Editing a minibinder against a Paenibacillus protein

The target is the transport-associated OB type 2 domain-containing protein from Paenibacillus sp. 598K.

Target sequence: MGTRIVVMKSGLIQQVAQPQELYDYPANMFVAGFIGTPQMNFMPGKLEKTANGLFFTTRRWRLPVDGHYGSAITNSAHSDREVMLGIRPEHVLLESEATALKEAWAVQAKVEMKEMMGADTYLYAETGHGQLIVRANAHTPVGVGDEVRIRLNMDKAHLFDIHSGEALMREGRG

Starting binder sequence: MKKLFKIEDDVYVLVPPDDKEDNEVLDKINSLSPEEHKKFIKEMEELGEKEASSAFKKAEKEKINVKEFLKKLFKR

Predicted structure:
Amino acid sequence: MGTRIVVMKSGLIQQVAQPQELYDYPANMFVAGFIGTPQMNFMPGKLEKTANGLFFTTRRWRLPVDGHYGSAITNSAHSDREVMLGIRPEHVLLESEATALKEAWAVQAKVEMKEMMGADTYLYAETGHGQLIVRANAHTPVGVGDEVRIRLNMDKAHLFDIHSGEALMREGRG
Amino acid sequence: MKKLFKIEDDVYVLVPPDDKEDNEVLDKINSLSPEEHKKFIKEMEELGEKEASSAFKKAEKEKINVKEFLKKLFKR
Repeated sequence: MGTRIVVMKSGLIQQVAQPQELYDYPANMFVAGFIGTPQMNFMPGKLEKTANGLFFTTRRWRLPVDGHYGSAITNSAHSDREVMLGIRPEHVLLESEATALKEAWAVQAKVEMKEMMGADTYLYAETGHGQLIVRANAHTPVGVGDEVRIRLNMDKAHLFDIHSGEALMREGRG
Repeated sequence: MKKLFKIEDDVYVLVPPDDKEDNEVLDKINSLSPEEHKKFIKEMEELGEKEASSAFKKAEKEKINVKEFLKKLFKR
């Protein structure tokens, strides 16, 4: 029993949900990017099914994902699908602050900008696949120009259809 | 700047800034009679419950056009 929000764009209903559901289970990329500050990170790539599990891949990245995303690959002859990865800055952490996150989720980046927000600091880091917003401790010694390892919490990632922008896996649980 | 409009005690419409179509839709919602308004709110609440209970969404699901929805609901 809570507040319901009708998210609308250009006269079209995007999603009708409680605020927490909009945040946790955005129906599409518009809602995902529209709800939350700083904005969600988006990264195009492929969802690949292999003998060793499911992976989000780019030219430089190979990040394991939860096997539940397997339903996002059709039962045609294909073992991959173009997707848009979405991940909120709060789930992208410096490796030094992310000991609970899997090492397999680590990637390299170079800090281009730093925005101190009191309770947190956000780093804008170039990855070779575009910039990611990274959440760091307010007093992080990391500065502009530093090379860092970051870890993406892929258990909190969202996958969207690259063409329609619709969420590929919207279960009523997280 | 996002705009949040209260249309009922616990129901709000959230839109991006400066969208003419959204403003026209909000004007139509605001012009509903009390009975029409109550029915529209009920439909939005039911839509929200339906979406919350879904296991998966098809990537190609068409979005609801609010003007067309109001026409169907009230033949306007």

Every structure and outcome here is a computed view of the interface, not a laboratory measurement.

1. Does the K57A variant of the binder hold the target more tightly or more loosely than the starting design does? More tightly, by prediction. Position 57 lies in a binder loop, and neither lysine nor alanine keeps a steady contact with the target there, so the contacts do not explain the gain. K57A is carried forward.

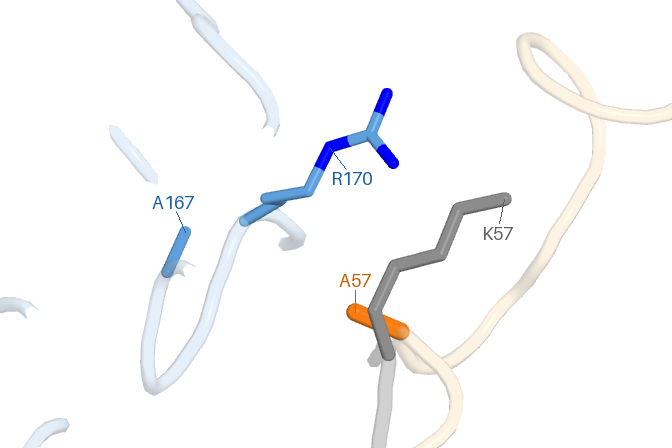
K57A is shown near target A167 and R170, with the old side chain in gray, the new one in orange and the target's residues in blue. Here and below, any dashes link polar atoms that lie close in one sampled model; the description keeps to bonds found in a majority of the models.

2. Is there any binding benefit from D10N, L14F, D22T and L47V together? None: they are a large predicted liability, and are dropped. Beforehand, binder D10 and L14 pair with the target's backbone, L14 rests against target I5 and F34, D22 hydrogen-bonds to the backbone of target S10 and G11, and L47 meets target I13 and V16. Afterward, the binder cannot be placed reliably, and no single edit can take the blame.

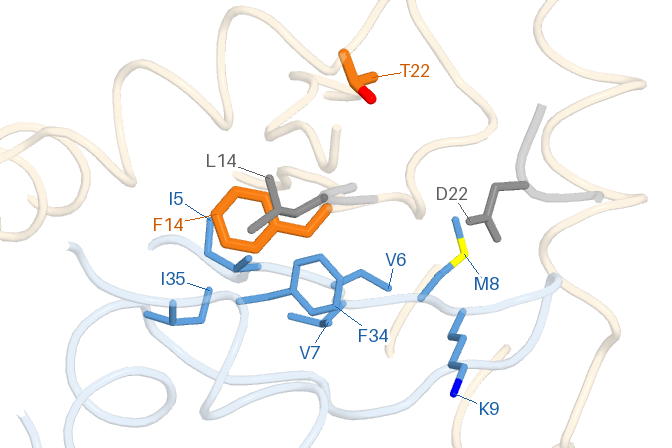
L14F and D22T are shown with target I5 through K9, F34 and I35.

3. Say we engineer V15W into the binder: gain, loss or no real change in binding? A large predicted loss. Valine, in the binder's second strand, sits against target M8, while tryptophan leaves the complex without a trustworthy arrangement. The space beside that methionine is probably too tight for a double ring. Valine stays.

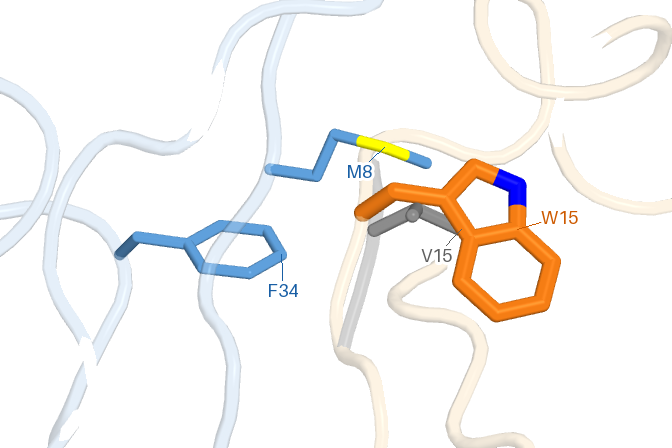
V15W is shown with target M8 and F34.

4. With E51Q, S53R, A55G and I64F, is binding tighter or looser than in the best design so far? Tighter, the prediction says. In the binder's second helix, Q51 hydrogen-bonds to the backbone of target V16, a bond E51 makes in the starting design but lacks after step 1. Binder R53, like the serine, has no steady partner, and loop residue G55 now grazes target R170 and E171. Binder F64, also in a loop, keeps isoleucine's backbone bond and packing with target I13, perhaps covering it more fully. Elsewhere, binder Y12 gains target I5 and binder L26 gains target M8. The credit cannot be divided, and all four edits go forward.

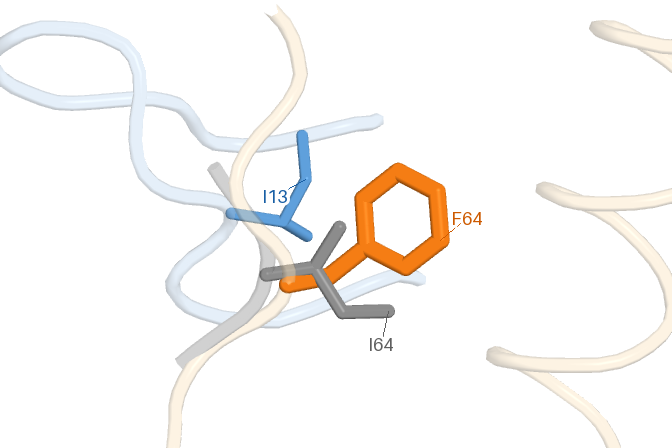
I64F is shown with target I13.

5. Do L14I, P16V, G48I and F64N bring any binding benefit? No, they carry a heavy predicted cost and are discarded. Before these edits, binder L14 and P16 share target F34, G48 lies just within reach of target V16, and F64 covers target I13. The variant's placement is uncertain. Crowding at binder position 48 or lost hydrophobic cover at 64 could contribute, but this step isolates neither.

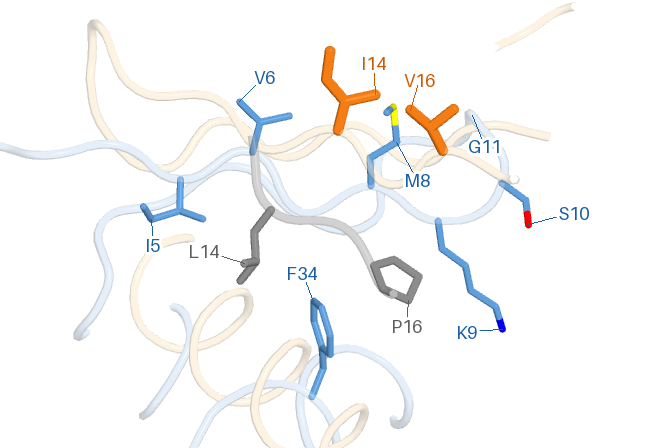
L14I and P16V are laid onto the earlier design's pose, with target I5, V6, M8 through G11 and F34.

6. Suppose we make M44A alone: does binding gain, lose or hold level? It is predicted to lose a great deal. Methionine reaches from the binder's second helix to target V6 and I13, whereas alanine only brushes target I13 and V16. Binder P16, L47 and K63 also lose their packing with target K9, V16 and Q14, respectively, though binder Q51 gains a hydrogen bond to the backbone of target Q14. The long nonpolar side chain seems to fill a space that alanine leaves empty, so M44 remains.

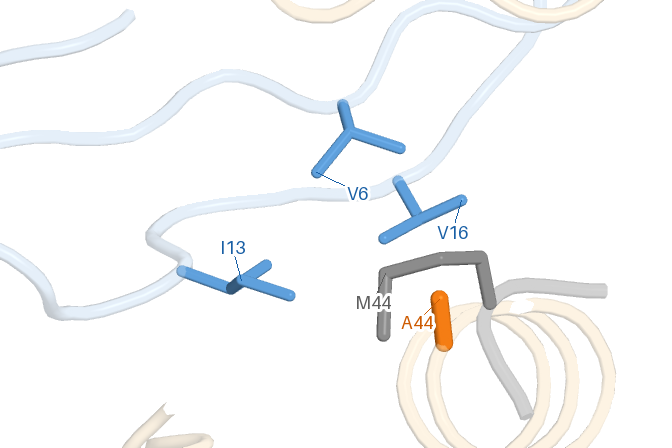
M44A is shown with target V6, I13 and V16.

7. Would you expect L4F, L14F, E49F and N65M to tighten binding or loosen it? They loosen it greatly in the prediction, and none is kept. Binder L4 and E49 start with only glancing contacts to target I5 and R4, respectively, while binder L14 lies against target I5 and F34, and binder N65 against target L12. No dependable complex emerges afterward. L14F also appears in step 2, which makes it a suspect, though both times it has company.

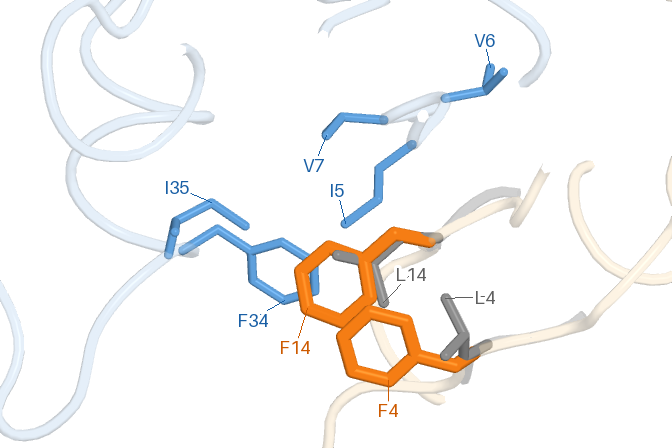
L14F and L4F are shown with target I5, V6, V7, F34 and I35.

8. Any benefit to binding from L14M, E45W, Q51N and A57Y? None; the set is a predicted liability and is left behind. Binder M14 keeps leucine's contacts and adds target I35, W45 settles against target M1 and R4, and Y57 hydrogen-bonds to target E166, where the old residues at 45 and 57 made only faint contacts. However, the shorter N51 loses the bond to target V16, and binder L26 leaves target M8. Those losses may outweigh the additions: new contacts need not make a better design.

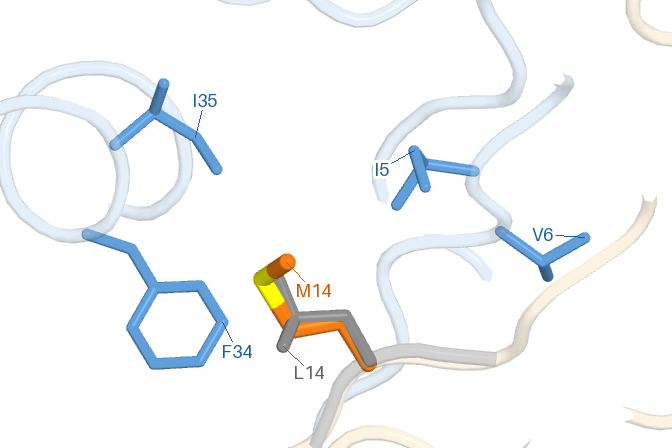
L14M is shown with target I5, V6, F34 and I35.

9. Say we introduce D10I, Y12V, L14V and F64L: gain, loss or no real change? A steep loss in predicted binding, so the best design so far stands. All four original residues make backbone hydrogen bonds, collectively reaching target R4, V6, M8 and I13, and the variant has no convincing docked position. The replacements could in principle make the same bonds, which suggests that side-chain size and shape help hold this pairing together.

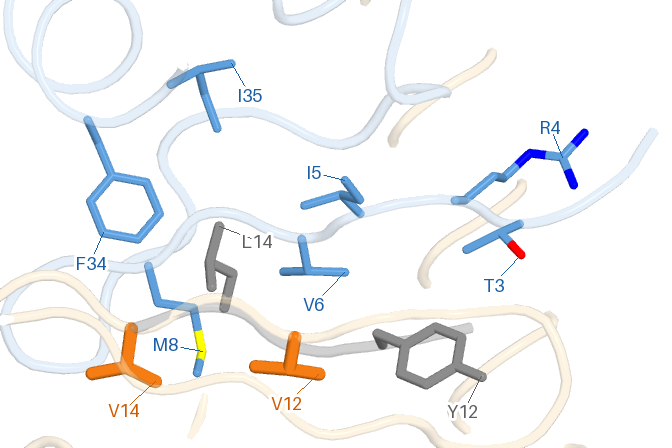
L14V and Y12V are shown with target T3 through V6, M8, F34 and I35.

10. Does a binder carrying D22L, E45P, L47F and A57Y hold on more tightly or more loosely? Far more loosely, as modelled, and the edits are set aside. Its new contacts cannot be read with confidence. Leucine cannot reproduce the side-chain hydrogen bonds from binder D22 to target S10 and G11, proline may disrupt the second helix, and phenylalanine may crowd target I13 and V16. Any of these could matter.

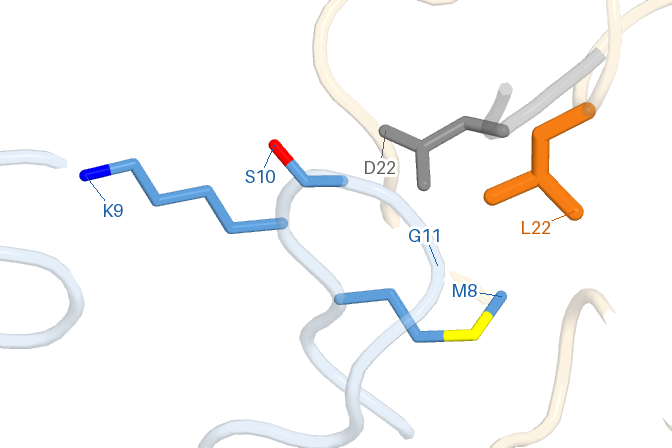
D22L is shown with target M8, K9, S10 and G11.

11. Is anything gained from E21N by itself? No, predicted binding weakens, and glutamate stays. Either residue, in the binder's first helix, leans on target S10, but with asparagine, binder P16 loses target K9 and binder L26 loses target M8. Glutamate's charge or length may help seat this helix.

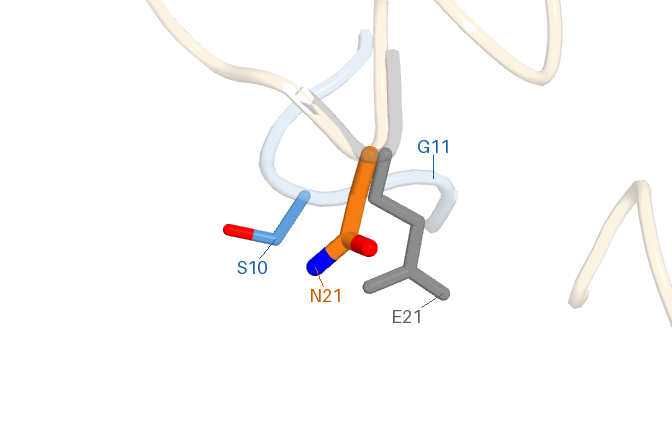
E21N is shown with target S10 and G11.

12. Imagine Y12F, P16K, L26E and A57R together: gain, loss or little difference? A predicted loss, and the set is not adopted. Binder F12 preserves tyrosine's contacts with target T3 through V6, and R57 remains marginal. Binder K16 keeps target F30 and F34 but gives up K9, while binder E26 no longer engages target M8. A charge probably suits that methionine poorly, though its effect is not isolated.

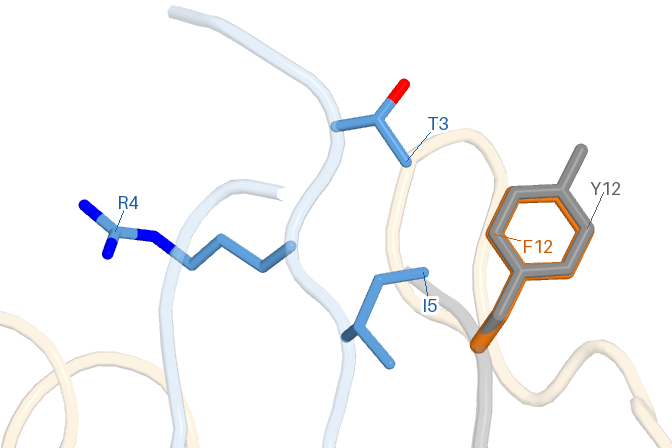
Y12F is shown with target T3, R4 and I5.

13. Can you tell whether P16M, D22V, F56W and K63R make binding tighter or looser? Much looser, by prediction, so none goes forward. The edits alter binder P16 against target K9, F30 and F34, binder D22 at the target's S10 and G11 loop, binder K63 in its salt bridge to target E166, and binder F56, which only skims target R170. With no reliable structure for the variant, the cause stays open.

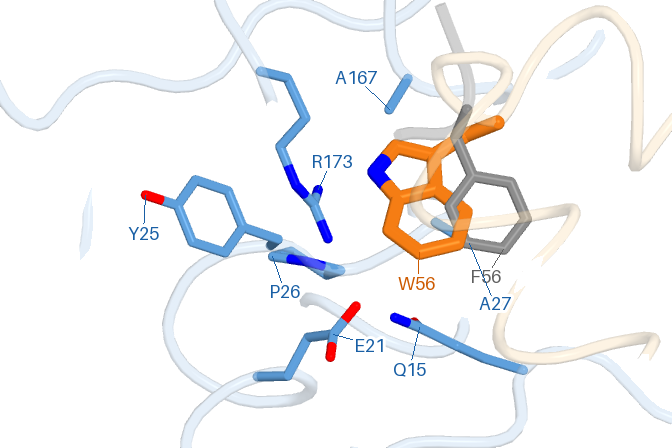
F56W is shown with target Q15, E21, Y25, P26, A27, A167 and R173.

14. Does V13L offer any binding benefit? No benefit and no harm are predicted. In the binder's second strand, leucine keeps valine's contact with target M8 and adds target V6, while binder L26 slips away from M8. The position apparently tolerates a slightly larger aliphatic group, but the best design so far retains valine.

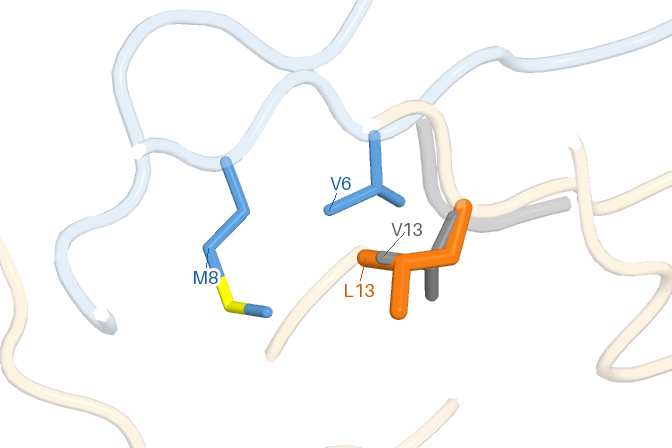
V13L is shown with target V6 and M8.

15. Say we make only D22N: gain, loss or no real change? A loss in predicted binding, so aspartate stays. Asparagine keeps the packing with target M8 and K9 and the hydrogen bonds to the backbone of target S10 and G11, even adding one to M8. Yet binder P16 loses target K9, and binder D19 loses its bond to target S10. The negative charge may matter beside the target's lysine, although no salt bridge is seen.

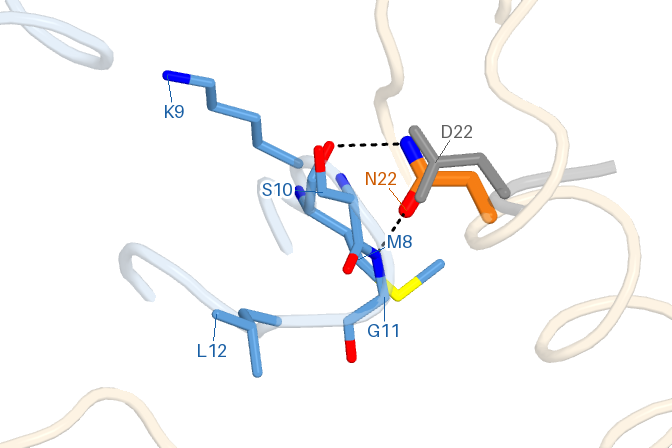
D22N is shown with target M8 through L12.

16. Is the E21L variant a tighter or a looser binder than the best design so far? Looser, according to the prediction, and it is not kept. Leucine still touches target S10, and binder D19 gains packing there, so the contacts do not account for the decline. As in step 11, a negative charge is removed, which may be the common cause.

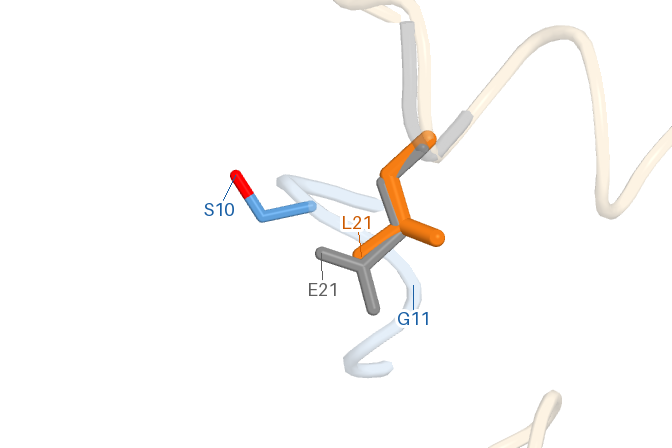
E21L is shown with target S10 and G11.

The best design overall carries E51Q, S53R, A55G, K57A and I64F. It is predicted to bind far better than the starting design, with a confidently modelled interface.

Final binder sequence: MKKLFKIEDDVYVLVPPDDKEDNEVLDKINSLSPEEHKKFIKEMEELGEKQARSGFAKAEKEKFNVKEFLKKLFKR

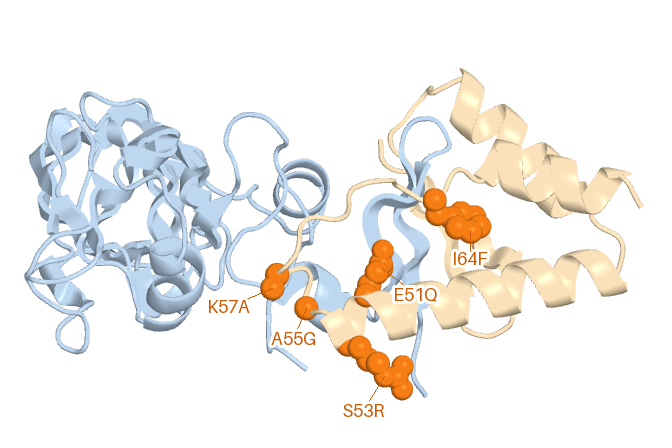
The whole final complex is shown with the target in pale blue, the binder in pale orange and the side chains that differ from the start as orange spheres.

What, then, does this target want from a binder? The predictions favor backbone pairing from binder D10, Y12 and L14 to target R4, V6 and M8, and from binder F64 and V66 to target I13 and G11. Around that pairing they favor fitted nonpolar side chains: binder L14 and P16 against target F34, a compact V15 and probably L26 against target M8, and a long M44 against target V6 and I13. They also prefer acidic residues at binder positions 21 and 22, beside target S10, and alanine over lysine at 57. Binder Q51 and F64 are supported only as part of a group.

The predictions argue against great bulk at binder position 15, a short side chain at 44, and removing the charge at 21 or 22. Every set that replaces binder L14 also fares worse, so leucine is the cautious choice there, although it is never edited alone.